How can an antibody grip a site where long, positively charged arginines lie beside an aspartate, small alanines and a glycine loop? Such a surface offers charges to pair, backbone to hydrogen-bond and nonpolar patches to cover, all close together. Here it belongs to an XRE family transcriptional regulator from Actinomycetes.

Target: MPENPSPVKAARSRAGLRQADLAAAVGVSRQTVVSLERGDYAPSVYLAIRIARALSSSVEELFPLPEEH

Starting antibody Fv: VH: QVQLQESGPGLVKPSETLSLTCTVSGYSIANINNWNWIRQPFGKGLEWMGYIINEDIPLFNPSLKNRVTISRDTSKNQFSLKLSSVTAADTAVYYCARLEADDFPGYWGQGTTVTVSS VL: DIQMTQSPSSLSASVGDRVTITCRASQDIDKQLNWYQQKPGKAPKLLIYYADNLESGVPSRFSGSGSGTDYTFTISSLQPEDIATYFCQQGESASVTFGGGTKLEIK

Predicted starting complex, target first:
């Protein structure tokens, strides 16, 4: 069972943003941000880019490929 | 140790622009972007005016229409409010604030009174 | 815009009384609700976040509950220092809104 917060949640928390703030910044509902942070929803490429810009991060940092090992 | 302090003129004439600055100490605003302006007319409730996450993502209270501008100056660790075309209805205590989020607390300035009068 | 309807607007109670204040949101806010205390001439102070979590350093006589649209703030045993105005605030939207406030007085 993974115990680490999602990279999106970790980056949002470091930026001092509520889920509603990130949602407004990228044009989605707060519930979409909840789903992203739980891992229930993989964003489109364009949404991932908007999230990365809002968090001053990169898509690769926020949405890493699953580890194969 | 994070502290917020509002500054600016306490008296503004009708039709002019209200301009306030919030100075942040104990934390760099370059790292955190949830910096808000909230006002309270005397004896009344609180009204959120807006914030800016970064230069590219402002959000303002629609009831204030296009009168609000919020900006930041990271070199001075400050963020600012401009409210254009003021009337007596804009007389209030103005607070700068960072609202609470998941893993860190919110902070409020002590407030500054702005009176709009001839 | 999410409207917050707070009641009562004023309340008079005795030291030791249980005090209850309510807020109703115009839509489901998913427990994204804070409670603030404001003393005259001071900035609001956060007491309760996420509907029912006590902020650090806040006395345990303060509590919150609720979900969906209906939320309740309680002081279990009123103390003289609790004279203040209390506000709810929703955070479901980035455009936050506040309840109208409840002015609490001691009899």
């Amino acid at each position: 069972m993974p115990e680490n917060p999602s990279p999106v949640k970790a980056a949002r928390s470091r930026a001092g943003l509520r889920q509603a703030d990130l949602a407004a910044a990228v044009g989605v509902s707060r519930q979409t941000v909840v789903s992203l942070e739980r891992g229930d929803y993989a964003p489109s490429v364009y949404l991932a880019i908007r999230i990365a810009r809002a968090l001053s991060s990169s898509v690769e940092e926020l949405f890493p490929l699953p580890e194969e090992h | 140790q994070v502290q917020l302090q509002e500054s600016g003129p306490g008296l503004v004439k009708p039709s002019e622009t209200l301009s306030l600055t919030c100075t942040v100490s104990g934390y760099s605003i370059a790292n955190i972007n949830n910096w808000n302006w909230i006002r309270q007319p005397f004896g009344k409730g609180l009204e959120w005016m807006g914030y800016i996450i970064n230069e590219d993502i402002p959000l303002f209270n629609p009831s204030l229409k296009n009168r609000v501008t919020i900006s930041r100056d990271t070199s001075k660790n400050q963020f600012s409010l401009k409210l254009s075309s003021v009337t007596a209805a804009d007389t209030a205590v103005y607070y700068c604030a960072r609202l609470e989020a998941d893993d860190f607390p919110g902070y409020w300035g002590q407030g500054t009174t702005v009176t709009v009068s001839s | 815009d999410i409207q917050m309807t707070q009641s009562p607007s004023s309340l008079s109670a005795s030291v030791g009384d249980r005090v209850t204040i309510t807020c109703r949101a115009s839509q489901d806010i998913d427990k994204q609700l804070n409670w603030y205390q404001q003393k005259p001439g001071k900035a609001p102070k956060l007491l309760i976040y996420y509907a029912d979590n006590l902020e650090s350093g806040v006395p345990s006589r303060f509590s919150g509950s609720g979900s969906g649209t209906d939320y309740t703030f309680t002081i279990s045993s009123l103390q003289p220092e609790d004279i203040a105005t209390y506000f709810c605030q929703q955070g479901e939207s980035a455009s936050v809104t506040f309840g109208g406030g409840t002015k609490l007085e001691i009899k």

Every structure and binding effect described here is computed, not measured in a laboratory. H: and L: mark the antibody's heavy and light chains, unprefixed residues are the target's, and numbering is sequential along each chain. Each trial mutates the incumbent, the best design so far.

## Trial 1

Q: By your best estimate, does H:L59R/H:A101L/L:E92Y strengthen, weaken or preserve binding?

A: Weakens it greatly, by this estimate, leaving no reliable pose. In the incumbent, H:L59 (CDR-H2) grazes A24, H:A101 (CDR-H3) packs against L17 and R18, and L:E92 (CDR-L3) salt-bridges R30. Crowding or lost charge pairing could be responsible.

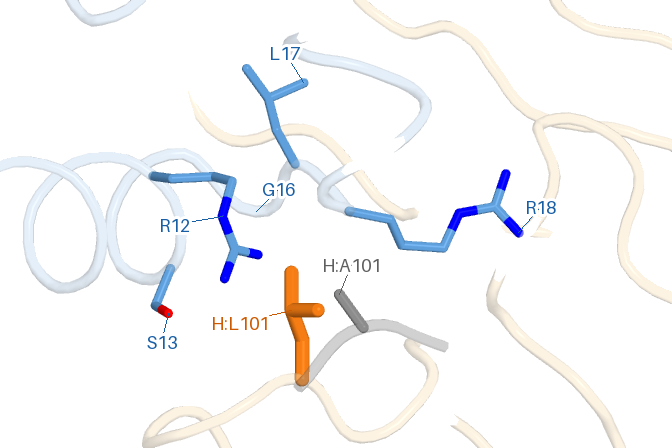
H:A101L near G16, L17 and R18, with the old side chain gray, the new orange and target residues blue. Only one of the repeated predictions is pictured each time, with dashes for its possible hydrogen bonds; the description keeps to bonds found in a majority of the models.

## Trial 2

Q: Would L:E92Y/L:A94G outcompete the incumbent?

A: No, it would plausibly lose badly; its placement is uncertain. Tyrosine lacks the charge that pairs with R30, and glycine may loosen CDR-L3 where the L:A94 backbone hydrogen-bonds to R18.

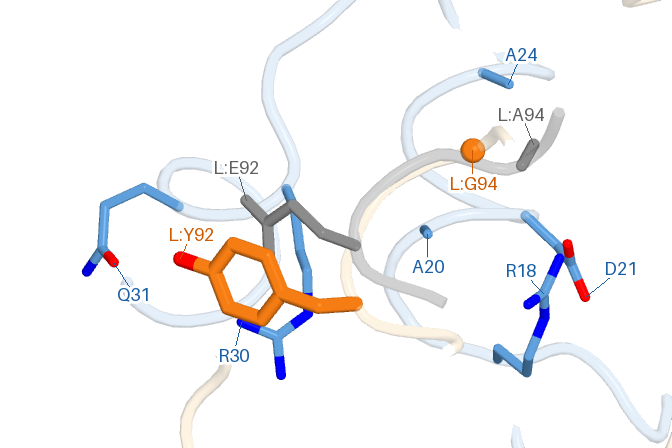
L:E92Y/L:A94G near R18 and R30.

## Trial 3

Q: Where does H:I32R/L:A94E/L:V96R land relative to the incumbent?

A: Far below it in the prediction, without a dependable pose. H:I32 (CDR-H1) originally rests on A15, while L:A94 bonds to R18 and L:V96 (CDR-L3) brushes it. Added arginines may suit this arginine-rich surface poorly.

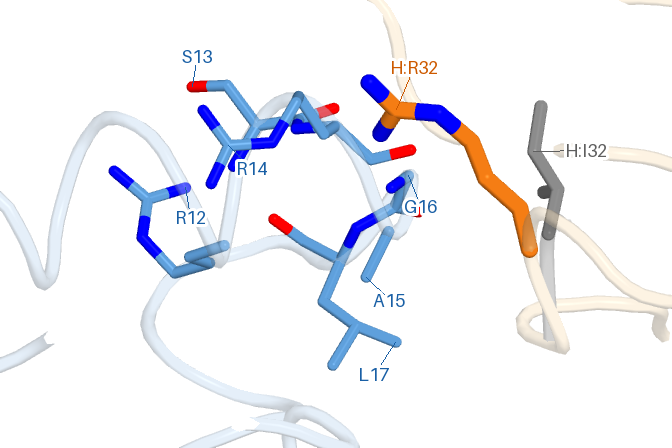
H:I32R near R14 and A15, overlaid on the earlier pose.

## Trial 4

Q: Is H:R98K/L:S93L/L:A94T expected to strengthen, weaken or preserve binding?

A: Weaken it sharply, with no trustworthy pose. H:R98 (CDR-H3) only skims G16, and L:S93 (CDR-L3) skims R18 and A20. Bulkier residues might disturb the L:A94 backbone bond, but no mutation is isolated.

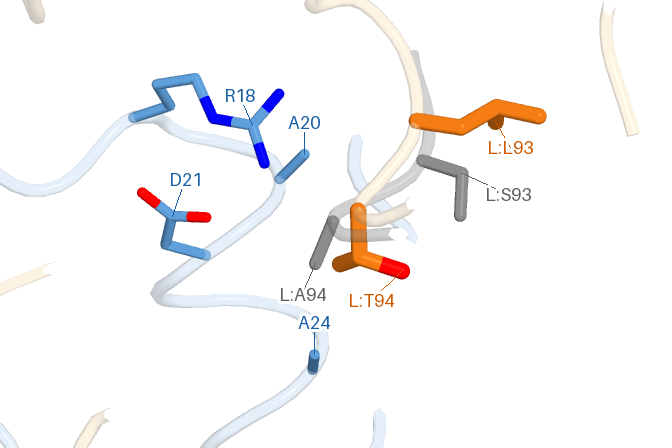
L:A94T/L:S93L near R18 and A20.

## Trial 5

Q: Would L:V96E beat the incumbent for the target?

A: No, plausibly it would lose. Valine hardly reaches R18; glutamate salt-bridges it but sits near the like-charged D21. Hydrogen bonds from H:N34 to the G16 backbone and from the L:A94 backbone to R18 disappear. The new bridge seems to cost more than it earns.

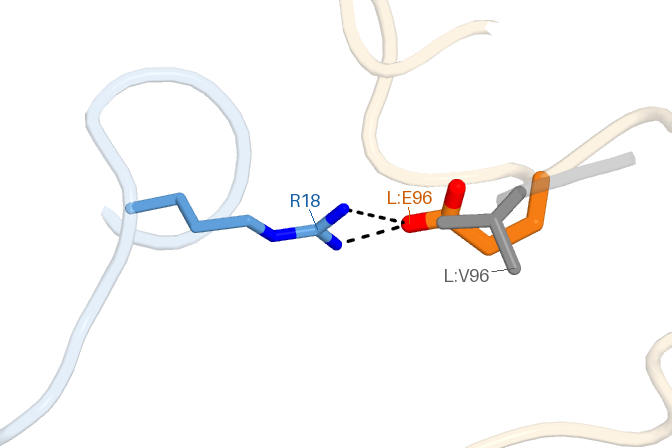
L:V96E beside R18.

## Trial 6

Q: Where does L:Q32L/L:S93N fall against the incumbent?

A: Below it, as modelled. Leucine at L:32 (CDR-L1) lies against R30 as glutamine does, and L:N93 stays marginal to R18 and A20. These contacts do not explain the decline.

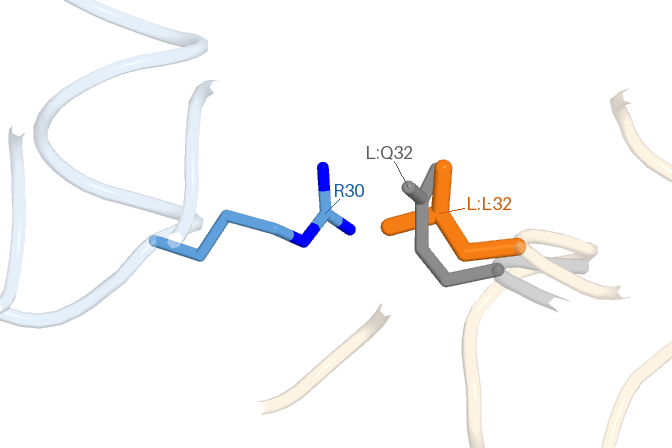
L:Q32L beside R30.

## Trial 7

Q: What is your estimate for H:N34F/H:I53V: stronger, weaker or unchanged binding?

A: Much weaker, by this estimate, and no pose is convincing. H:N34 (CDR-H1) hydrogen-bonds to D21 and the G16 backbone, which a phenyl ring cannot do. Valine also shortens H:I53 (CDR-H2), which covers L17 and D21.

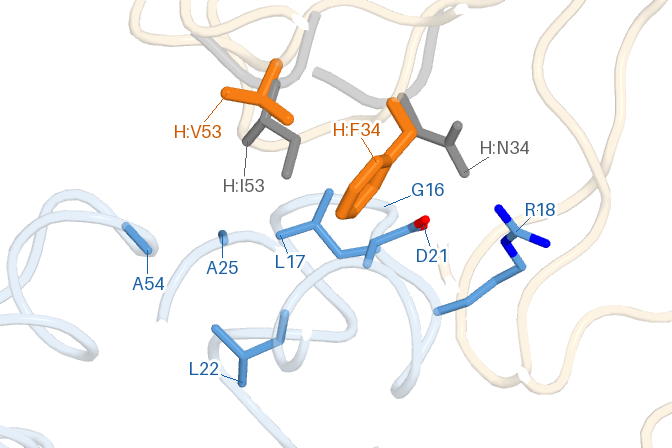
H:N34F/H:I53V near G16, L17 and D21, overlaid on the earlier pose.

## Trial 8

Q: Would H:I57D/H:L99E outcompete the incumbent?

A: No, it is predicted to lose heavily, with its position unresolved. H:I57 (CDR-H2) packs against A25 and A54, whose methyl groups offer a carboxylate nothing. H:L99 (CDR-H3) has no consistent contact, though charge there could disturb the loop.

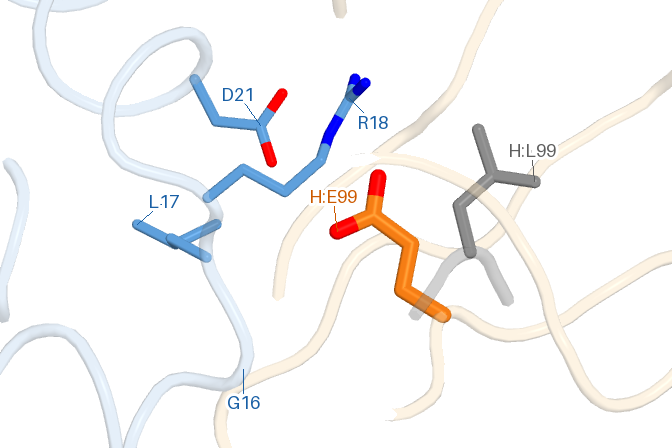
H:L99E near R18 and D21, overlaid on the earlier pose.

## Trial 9

Q: Where does H:I57F land relative to the incumbent?

A: Above it, in the prediction, so it becomes the incumbent. Phenylalanine keeps isoleucine's contacts with A25 and A54 and reaches R53, while H:I32 gains packing on L55. The broader ring probably covers this helical patch more fully.

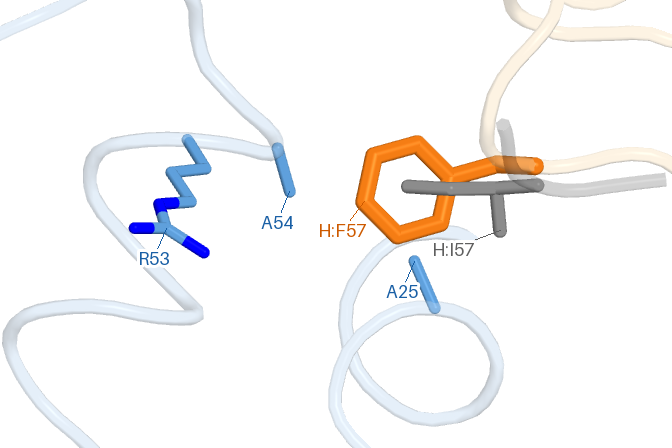
H:I57F against A25, R53 and A54.

## Trial 10

Q: Should H:N33M/H:N34K strengthen, weaken or preserve binding?

A: Weaken it greatly, by this estimate; no credible pose emerges. H:N33 (CDR-H1) lightly touches A15 through L17, and H:N34 bonds to the G16 backbone. Lysine, like phenylalanine earlier, may be too large for that bond's geometry.

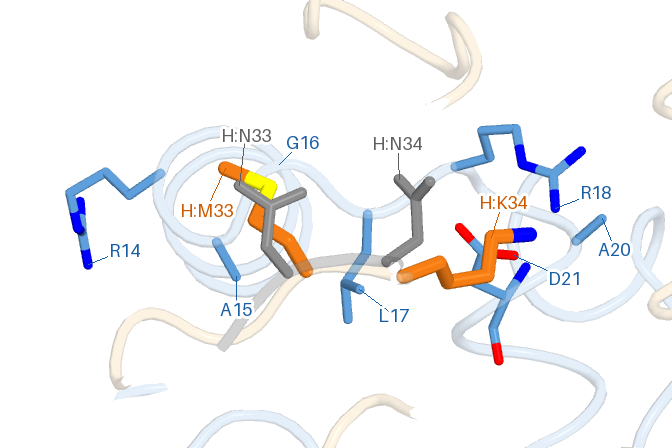
H:N34K/H:N33M near A15, G16 and L17, overlaid on the earlier pose.

## Trial 11

Q: Would L:G91P/L:A94M win against the incumbent?

A: No, plausibly it would trail far behind, with no settled pose. L:G91 (CDR-L3) grazes R18 and A20. Proline's rigidity or methionine's bulk could distort the loop that presents the L:A94 backbone to R18.

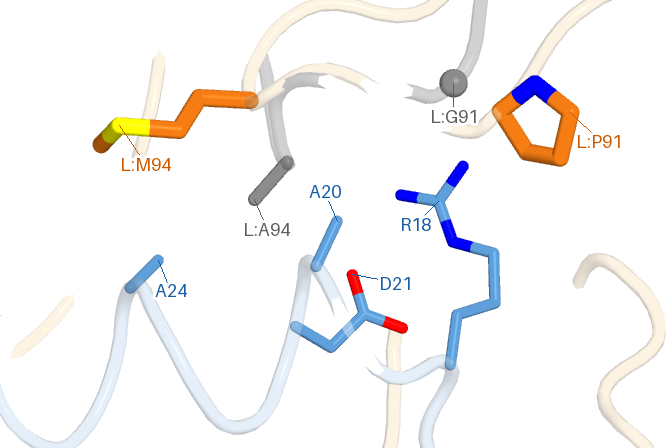
L:A94M/L:G91P near R18 and A20.

## Trial 12

Q: Where does L:S93D stand beside the incumbent?

A: Below it, as computed. Aspartate, like serine, only brushes R18 and A20 and forms no salt bridge. The contacts leave the drop unexplained.

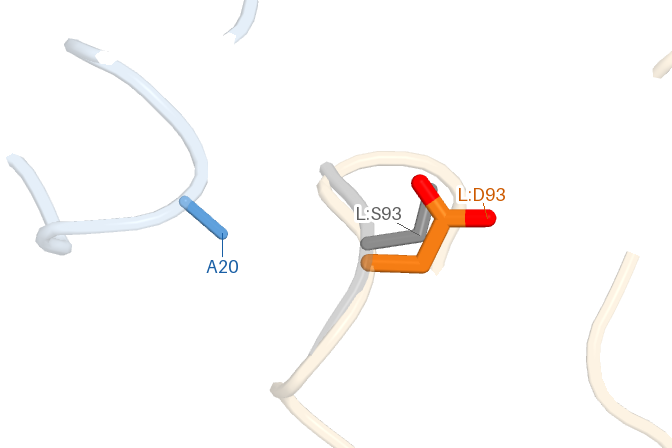
L:S93D near A20.

## Trial 13

Q: By your estimate, does L:E92S strengthen, weaken or preserve binding?

A: Weakens it, by this estimate. Glutamate packs and pairs with R30, whereas serine scarcely reaches R30 or A20. L:D30 (CDR-L1) also loses its hydrogen bond to Q31. The L:G91 backbone gains one to R18, apparently too little to replace the salt bridge.

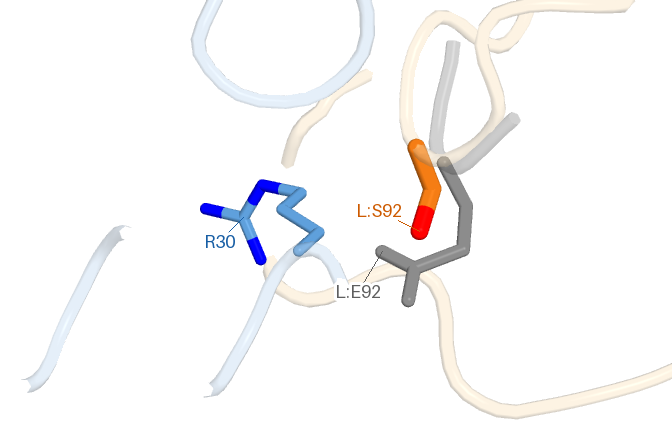
L:E92S near R30.

## Trial 14

Q: Would H:F57A/H:L99I outcompete the incumbent?

A: No, it would plausibly lose by a wide margin. The pose shifts: H:57 leaves A25, R53 and A54 for Y41, and H:99 drifts from the edge of R18 to that of Q31. Packing on L17 and L55 is lost too. Removing the ring may release an anchor, though H:L99I could contribute.

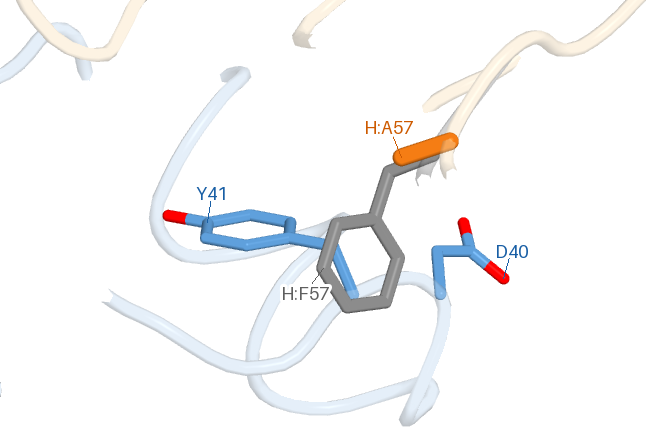
H:F57A near D40 and Y41, with the old binder overlaid on the new pose.

## Trial 15

Q: Where does H:N33W/L:G91A land relative to the incumbent?

A: Below it, in the prediction. Unlike the lightly touching asparagine, H:W33 packs against A15, L17 and L55 and makes a backbone-to-backbone bond with A15. L:91 remains peripheral to R18 and A20. The added contacts do not explain the loss; strain from either mutation might.

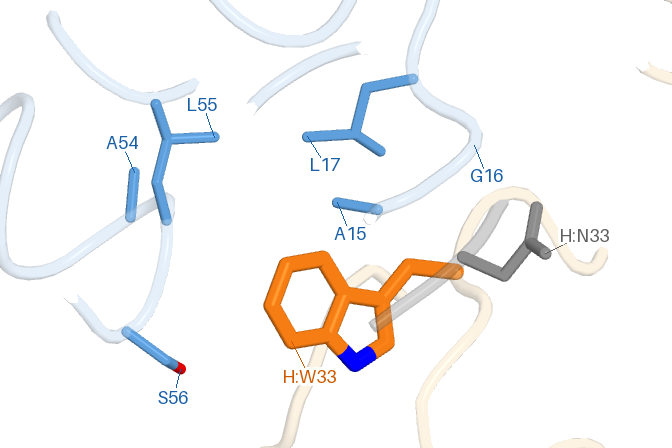
H:N33W near A15, L17 and L55.

## Trial 16

Q: Does H:Y51N/L:S93E strengthen, weaken or preserve predicted binding?

A: Strengthens it, by this estimate, and both mutations carry forward. Asparagine at H:51 (CDR-H2) keeps tyrosine's hydrogen bond to D21 without its packing; L:E93 still just skims R18 and A20. H:N33 now packs on L17 and bonds backbone-to-backbone with A15, and H:N54 bonds to the A54 backbone. Packing fades between H:I32 and L55, H:A101 and L17, and L:D30 and R30. The heavy chain may settle more favorably, but neither mutation is tested alone.

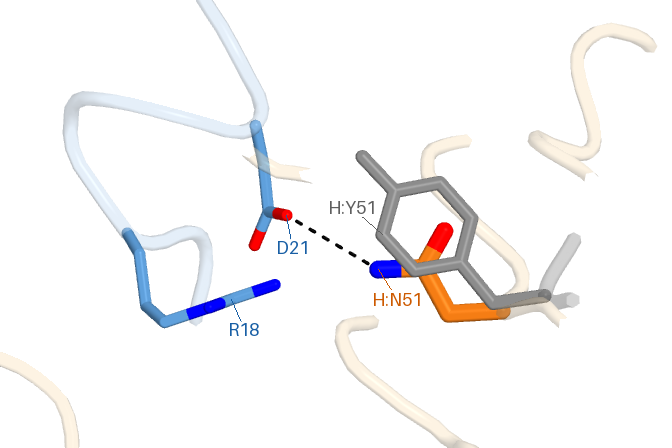
H:Y51N near R18 and D21.

## Trial 17

Q: Would H:I32L/H:E100R/H:F104Q outcompete the incumbent?

A: Yes, plausibly it would, and these mutations are kept. H:32 goes from grazing R14 and A15 to packing on G16. In CDR-H3, glutamine at H:104 hydrogen-bonds to the S13 backbone, which phenylalanine merely brushes, while H:100 stays marginal to R18 despite its charge reversal. A closer fit along this backbone may help, though the credit cannot be divided.

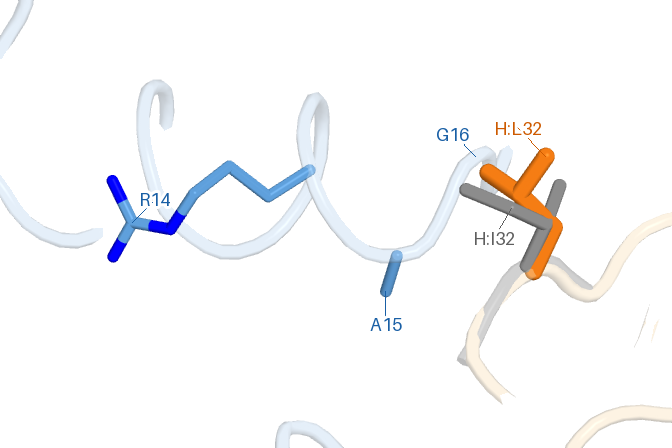
H:I32L near R14, A15 and G16.

## What this target wants

The best design overall carries H:I32L/H:Y51N/H:I57F/H:E100R/H:F104Q/L:S93E. It is predicted to bind far better than the start, with a confidently modelled interface.

Final design: VH: QVQLQESGPGLVKPSETLSLTCTVSGYSIANLNNWNWIRQPFGKGLEWMGNIINEDFPLFNPSLKNRVTISRDTSKNQFSLKLSSVTAADTAVYYCARLRADDQPGYWGQGTTVTVSS VL: DIQMTQSPSSLSASVGDRVTITCRASQDIDKQLNWYQQKPGKAPKLLIYYADNLESGVPSRFSGSGSGTDYTFTISSLQPEDIATYFCQQGEEASVTFGGGTKLEIK

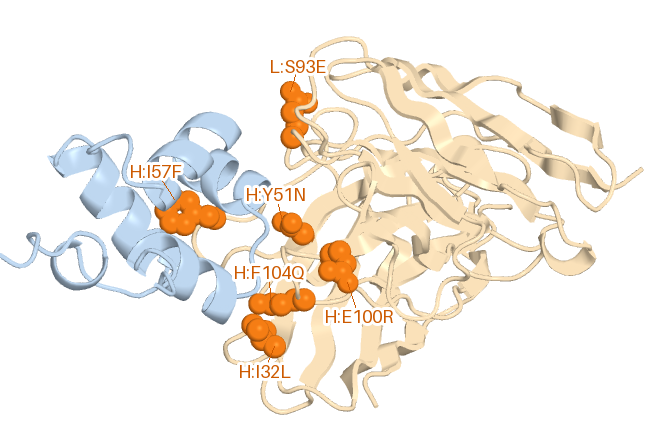
The final complex, with the target pale blue, the binder pale orange and side chains that differ from the start as orange spheres.

The predictions favor acidic partners for the outlying arginines: L:D30 and L:E92 for R30, and H:D102 for R12. They favor hydrogen bonds to the target's backbone, from H:Q104 to S13, H:N33 to A15, and H:N34 and H:R98 to G16, along with a neutral donor at H:51 for D21.

Nonpolar residues supply the packing: H:L32 on G16, H:I53 on L17, H:L59 on A24, and H:L99 and H:A101 on R18. Phenylalanine is favored at H:57, although its packing is not among the final design's main contacts. Alanine appears to suit L:94, whose backbone bonds to R18.

The predictions disfavor removing the L:E92 charge, placing an acid at L:96 near D21, and aspartate at L:93, even though glutamate is carried there. Replacing H:N34 or L:A94 also looks risky, though both are changed only alongside other mutations. An extra contact is no assurance of better predicted binding, especially when it displaces existing hydrogen bonds.